The target was a DinB-like domain-containing protein from Chloroflexota: MRERRMVREIAPDPGGHRYLIKALAEAGNELAEELCAFPYRAVDMRDDDGWSARLIAAHVLAYEEMVVEYVRQILTRRNPELPVIDTEAVLDDPEACREDVEHMVWRFERLRHRLRYTLWELEERDWDRTGRHPYRGPLSIAQLVRELHLHDLENLWRARRLRERVTMRRGGPPRAEGRR

The starting design was a 73-residue minibinder: MSNEGLSPEEVEEKKKIIFKRLKEVIKEYSKSLDYSNLMTLAQNVVAGLRKEYGVYVPYEEFEEEFEKFWNSR

Backbone model:
């Protein structure tokens, strides 16, 4: 009988973070799908807060870049001072954001794959390692990853609400989206 | 994670074993899983094997091998 080593070798539950890593994978896939589903001609239509699909993609990508860099510094240095990174800088000059949504989403997905690979390799004690943020104080890898997941959900909601509006020609009733 | 306790030759031997299993995973499941789900499964498998053998596999090496086997599926 040919043994399927892969089934037996499914990764352990590293200190209870397995579901968070899986949730990141699911949320990342949903974000990518939502952003890439915008009609090409609607990617620059903005909501009342100034967000467009292109700007959301740039923001999500910048936030992912920040988290990847923070995790890298925390794992390679002892309690590093973390740089201040403005992940909303794209809103200051939105006309400068010219990258295709699909390409930004592709870059986001690559970073998310790298981040999850790193997280699977962590020992339980690594999740408690910290860096010092000048304004936020100590930030652990566990906090960063939990906040990243919340950030995913916030931006998924933003993208879904925006896409619903850009596909409606008038201010009709909001669609039921299965929100909890 | 480090390669402590392994010679460079032992590290490369274990990496070869891990990448052989990665190829088997991709060949077995690529017809039933899309890229994203297969990537998730592959990372889980490599994480388990890394811990079993005590060897570190850098992401860049994993990514290169994954893409190679995915593109030749």
């Amino acid at each position: 009988m040919r043994e399927r080593r892969m089934v037996r070798e499914i990764a352990p539950d590293p200190g209870g973070h397995r579901y968070l890593i899986k949730a990141l994978a699911e949320a990342g896939n949903e974000l990518a799908e939502e952003l890439c589903a915008f009609p090409y001609r609607a990617v620059d239509m903005r909501d009342d807060d100034g967000w467009s699909a292109r700007l959301i993609a740039a923001h999500v990508l910048a936030y992912e870049e920040m988290v990847v860099e923070y995790v890298r510094q925390i794992l390679t240095r002892r309690n590093p001072e973390l740089p201040v990174i403005d992940t909303e800088a794209v809103l200051d000059d939105p006309e400068a954001c010219r990258e295709d949504v699909e390409h930004m989403v592709w870059r986001f997905e690559r970073l998310r794959h790298r981040l999850r690979y790193t997280l699977w390799e962590l020992e339980e004690r690594d999740w408690d390692r910290t860096g010092r943020h000048p304004y936020r104080g100590p930030l652990s890898i566990a906090q960063l990853v939990r906040e990243l997941h919340l950030h995913d959900l916030e931006n998924l909601w933003r993208a879904r609400r925006l896409r619903e509006r850009v596909t409606m020609r008038r201010g009709g009733p909001p669609r039921a989206e299965g929100r909890r | 994670m480090s390669n402590e306790g392994l010679s460079p030759e032992e590290v490369e031997e274990k990496k070869k074993i891990i990448f052989k299993r990665l190829k088997e995973v991709i060949k077995e499941y690529s017809k039933s899983l899309d890229y994203s789900n297969l990537m998730t499964l592959a990372q889980n498998v490599v994480a388990g094997l890394r811990k079993e053998y005590g060897v570190y596999v850098p992401y860049e090496e994993f990514e290169e091998e994954f893409e190679k086997f995915w593109n030749s599926r």

The site was a mostly helical surface, with target residues K22, A25 and N29 beside a stretch from E109 to E123 that offered three arginines (R110, R114, R116) and the rings of H113, Y117 and W120. The binder laid its second helix along this stretch, its third helix met R110, R114 and Y117, and its first reached the target's N-terminus. Every structure and binding outcome here was computed, and none was measured.

When M1Y+R21W+Q43Y+Y59I went into the binder, predicted affinity fell sharply, and the complex could no longer be modelled reliably. Binder R21 had paired with target E9, Q43 had hydrogen-bonded to the backbone of H113 and Y117, and Y59 had rested against H113, R114 and Y117. M1 only grazed E121. Losing the Q43 amide or the Y59 ring could have mattered, but the edits could not be separated.

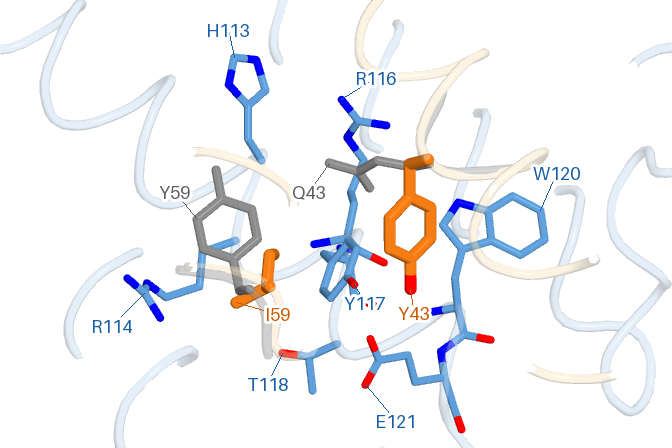
Q43Y and Y59I laid onto the earlier pose near target H113, R114 and Y117, with old side chains gray, new ones orange and target residues blue. Throughout, dashed lines are the polar contacts of just the one model drawn; the text counts only contacts that most of the models share.

The binder with N37T was predicted to be weaker than the starting design. Neither side chain at this second-helix position kept a steady hold on the target. The hydrogen bond from binder N44 to target W120 disappeared, so any effect was probably indirect.

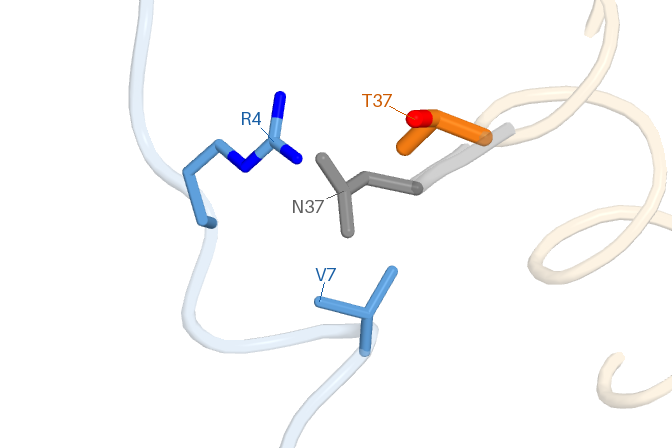
N37T, shown with target R4 and V7.

Following Y35K, predicted binding was greatly reduced, with no dependable placement on the target. The tyrosine, on the second helix, had hydrogen-bonded to target R110. Lysine cannot accept that bond and brings positive charge toward an arginine, a likely reason for the loss.

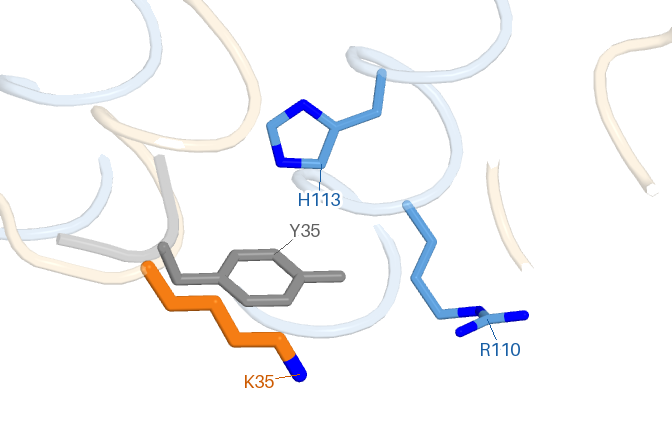
Y35K beside target R110 and H113.

The S36T+T40E+V57W variant fell far short of the starting design in predicted binding, and its pose was uncertain. Binder S36 had brushed target N29, T40 had hydrogen-bonded to R116, and V57, in the loop after the second helix, had bonded through its backbone to Y117. A bulky tryptophan might have disturbed that loop, though either helix edit could also have been responsible.

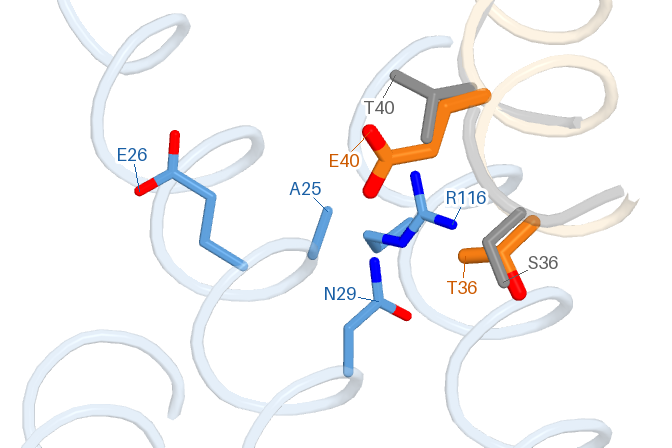
T40E and S36T laid onto the earlier pose near target A25, N29 and R116.

With E24P+F62M+E63Y, predicted affinity dropped steeply, again without a trustworthy pose. The third helix gave up both the F62 ring that lay against target Y117 and the E63 charge that paired with R110. Binder E24 had no steady contact, but proline there could have broken the first helix.

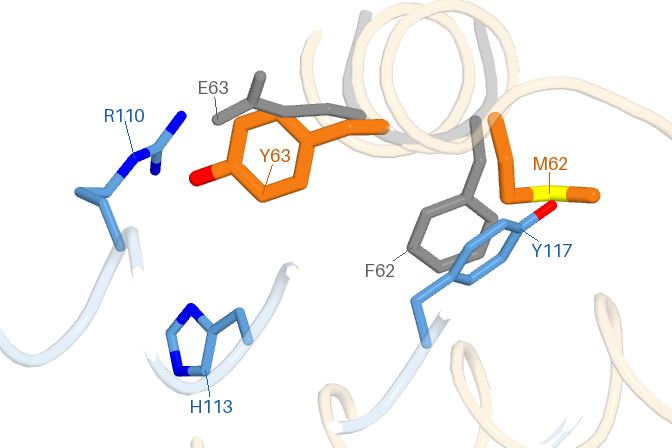
E63Y and F62M laid onto the earlier pose near target R110, H113 and Y117.

The binder carrying V57I alone was predicted to be comparable to the starting design, and the edit was not kept. The backbone bond to target Y117 survived, as expected for a similar β-branched side chain. Nearby contacts rearranged, with binder S36 and N37 gaining hydrogen bonds and T40 losing its bond to R116, for no net benefit.

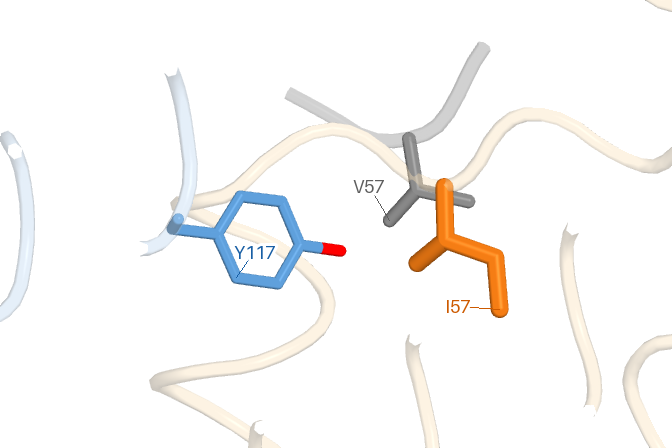
V57I next to target Y117.

After N44D, predicted binding was enhanced, making this the best design so far. In the middle of the second helix, aspartate kept asparagine's hydrogen bond and packing with target W120 and added a salt bridge to R116. The pose shifted: binder T40 let go of R116, while S36 bonded to H113 and N37 to N29. Adding a complementary charge without adding bulk probably explained the gain.

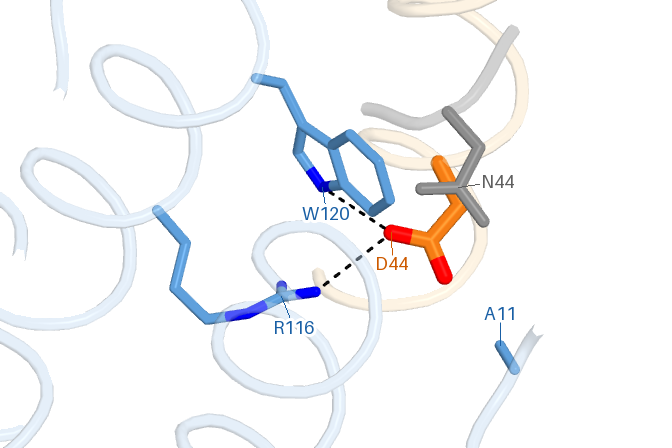
N44D with target R116 and W120.

The R50Q+Y59D+E60G variant, built on N44D, was predicted to bind far more weakly than the best design so far and could not be placed with confidence. It removed the salt bridges from binder R50 to target E121 and from E60 to R114, along with the broad packing of Y59. Glycine may also have loosened the third helix.

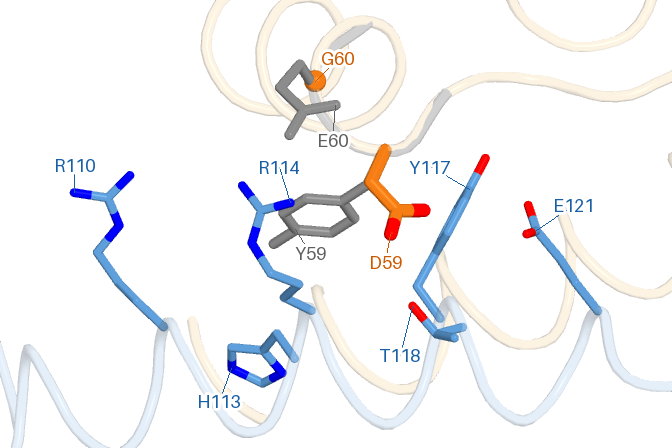
Y59D and E60G laid onto the earlier pose near target H113, R114 and Y117.

When N37T was put into the N44D design, predicted affinity fell. This time binder N37 had a hydrogen bond to target N29 to lose, and the shorter threonine did not replace it. That could not be the whole explanation, since the edit had also hurt when no such bond existed.

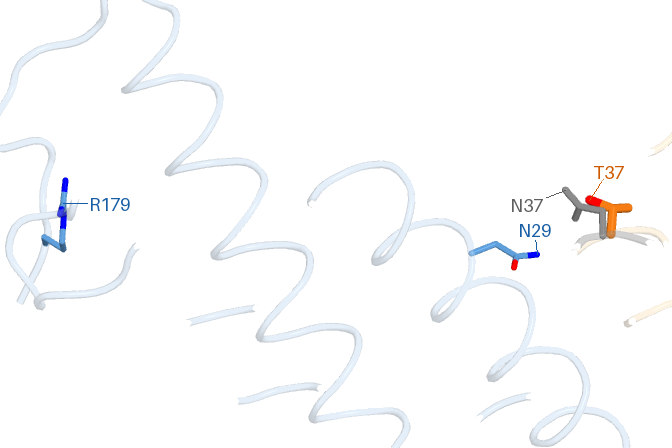
N37T with target N29 and R179.

The binder with I26V+V57I+S72K was predicted to be stronger and became the best design so far. Binder positions 26 and 72, on the first and third helices, had no steady target contact before or after, and I57 kept the backbone bond to Y117. V57I alone had been neutral in the starting design, and the contacts did not explain this gain.

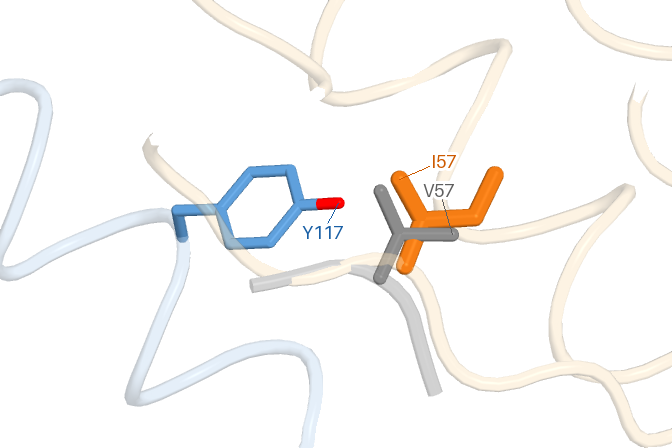
V57I beside target Y117.

Following S36D+T40D+R50Q, predicted binding was much reduced. Binder D36 kept a hydrogen bond to target H113 but lost serine's bond to N29 and sat close to the like charge of E109. Q50 bonded to Y117 but gave up the E121 salt bridge. D40 bonded to N29 and paired with R116, while D44 lost its salt bridge to R116 and its hydrogen bond to W120. The two aspartates may have competed for one arginine, so that a new salt bridge merely displaced a useful one.

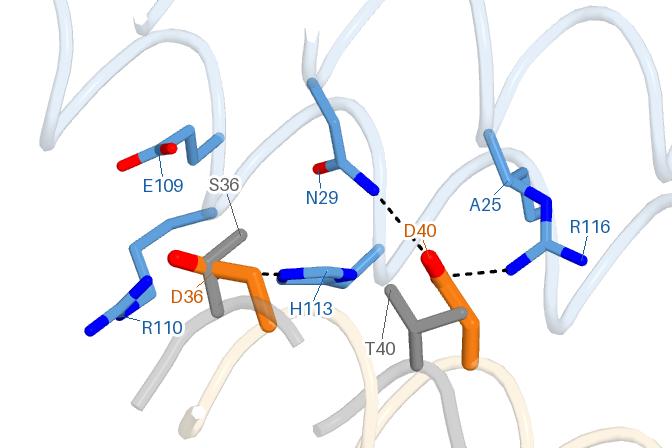
S36D and T40D near target N29, E109, H113 and R116.

The R50L variant roughly matched the best design so far in predicted binding and was not carried forward. Leucine, late in the second helix, only skimmed target Y117 and lost the E121 salt bridge, and binder Q43 lost its bond to the Y117 backbone. That salt bridge therefore seemed dispensable, and its loss alone was unlikely to explain the declines in the variants containing R50Q.

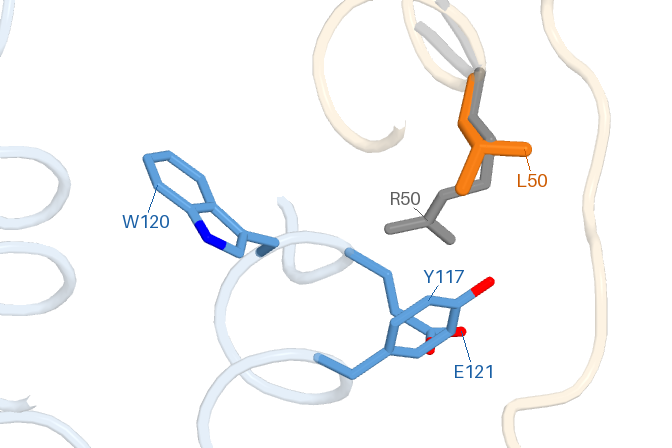
R50L near target Y117, W120 and E121.

With S36E+N37P+Q43N+E60A, predicted affinity fell a long way and no reliable pose emerged. Binder S36 and N37 had both bonded to target N29, Q43 to the backbone of H113 and Y117, and E60 had paired with R114. Proline in the second helix, a shortened amide at 43 and the changed charges were all plausible causes.

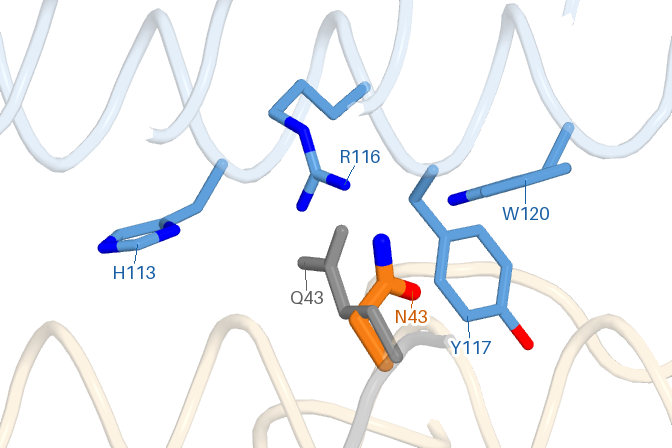
Q43N laid onto the earlier pose near target H113, R116 and Y117.

The binder with S30G+N37T+T40N+Y53K was predicted to be stronger and became the best design so far. Binder T40 had simply rested against target A25; N40 kept that contact and hydrogen-bonded to both N29 and R116, leaving the D44 salt bridge intact. T37 only grazed N29, positions 30 and 53 made no steady contact, and R50 lost its packing against E121. The neutral amide at 40 was the most plausible source of the gain, perhaps offsetting N37T, but it was never tested alone.

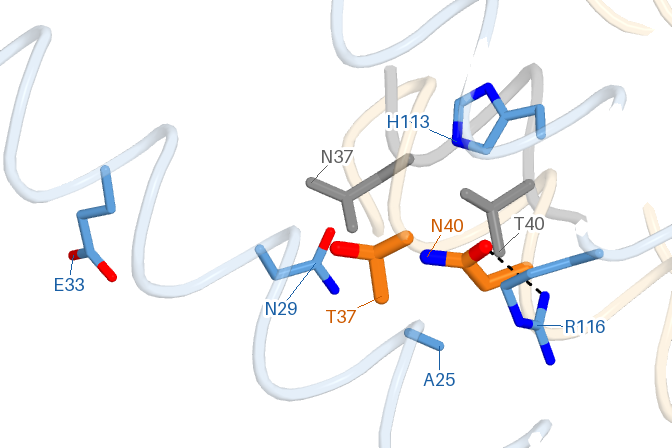
T40N and N37T near target A25, N29 and R116.

After E24K was added to that design, predicted binding was reduced, and the edit was dropped. Neither residue at this first-helix position touched the target steadily, so the contacts gave no explanation. Extra positive charge may have been unwelcome near such an arginine-rich target.

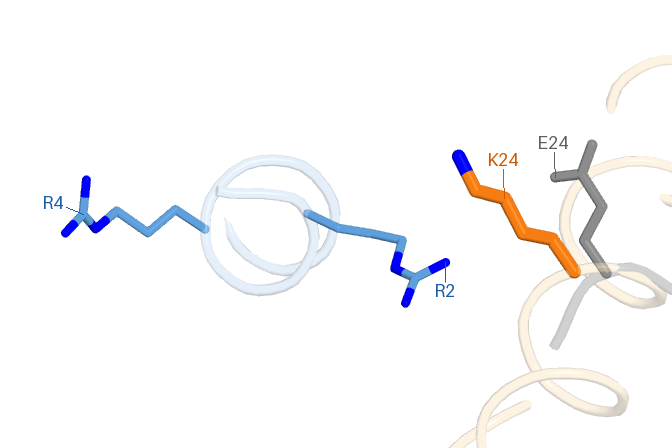
E24K with target R2 and R4.

The best design overall carried I26V+S30G+N37T+T40N+N44D+Y53K+V57I+S72K. It was predicted to bind far better than the start, with a confidently modelled interface: MSNEGLSPEEVEEKKKIIFKRLKEVVKEYGKSLDYSTLMNLAQDVVAGLRKEKGVYIPYEEFEEEFEKFWNKR

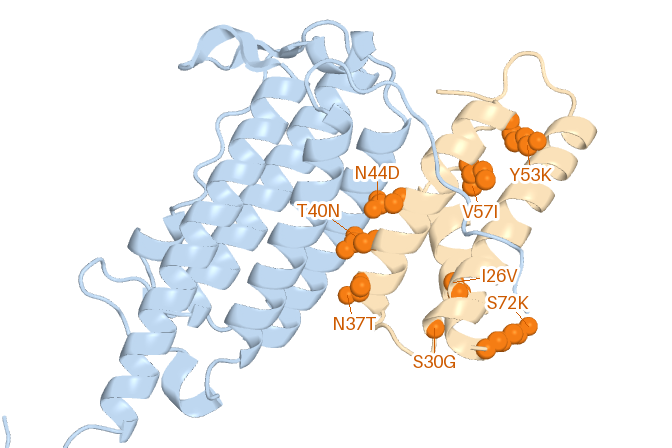
The whole final complex, with the target pale blue, the binder pale orange and side chains that differ from the start as orange spheres.

The predictions favored a binder whose second helix presented a short acid at 44 to target R116 and W120, the only gain traced to a single edit. Beside it they favored small, neutral hydrogen-bonding residues, with S36 meeting N29 and H113, N40 bridging N29 and R116, and Q43 reaching the target backbone. Binder M39 lay against H113 and A47 against W120, while K51 bonded to the L122 backbone. Target Y117 was surrounded by the rings of Y59 and F62 and the backbone of position 57, where valine or isoleucine served. The acids E60 and E63 answered R114 and R110, although these, like the rings and Q43, were only ever changed in groups. Position 50 tolerated leucine.

The predictions disfavored lysine at 24 or in place of Y35, and threonine at 37 on its own. With less certainty, because the edits came in combinations, they also argued against acids at 36 and 40, prolines within the helices, tryptophan at 57, and stripping the third helix of its rings or negative charges.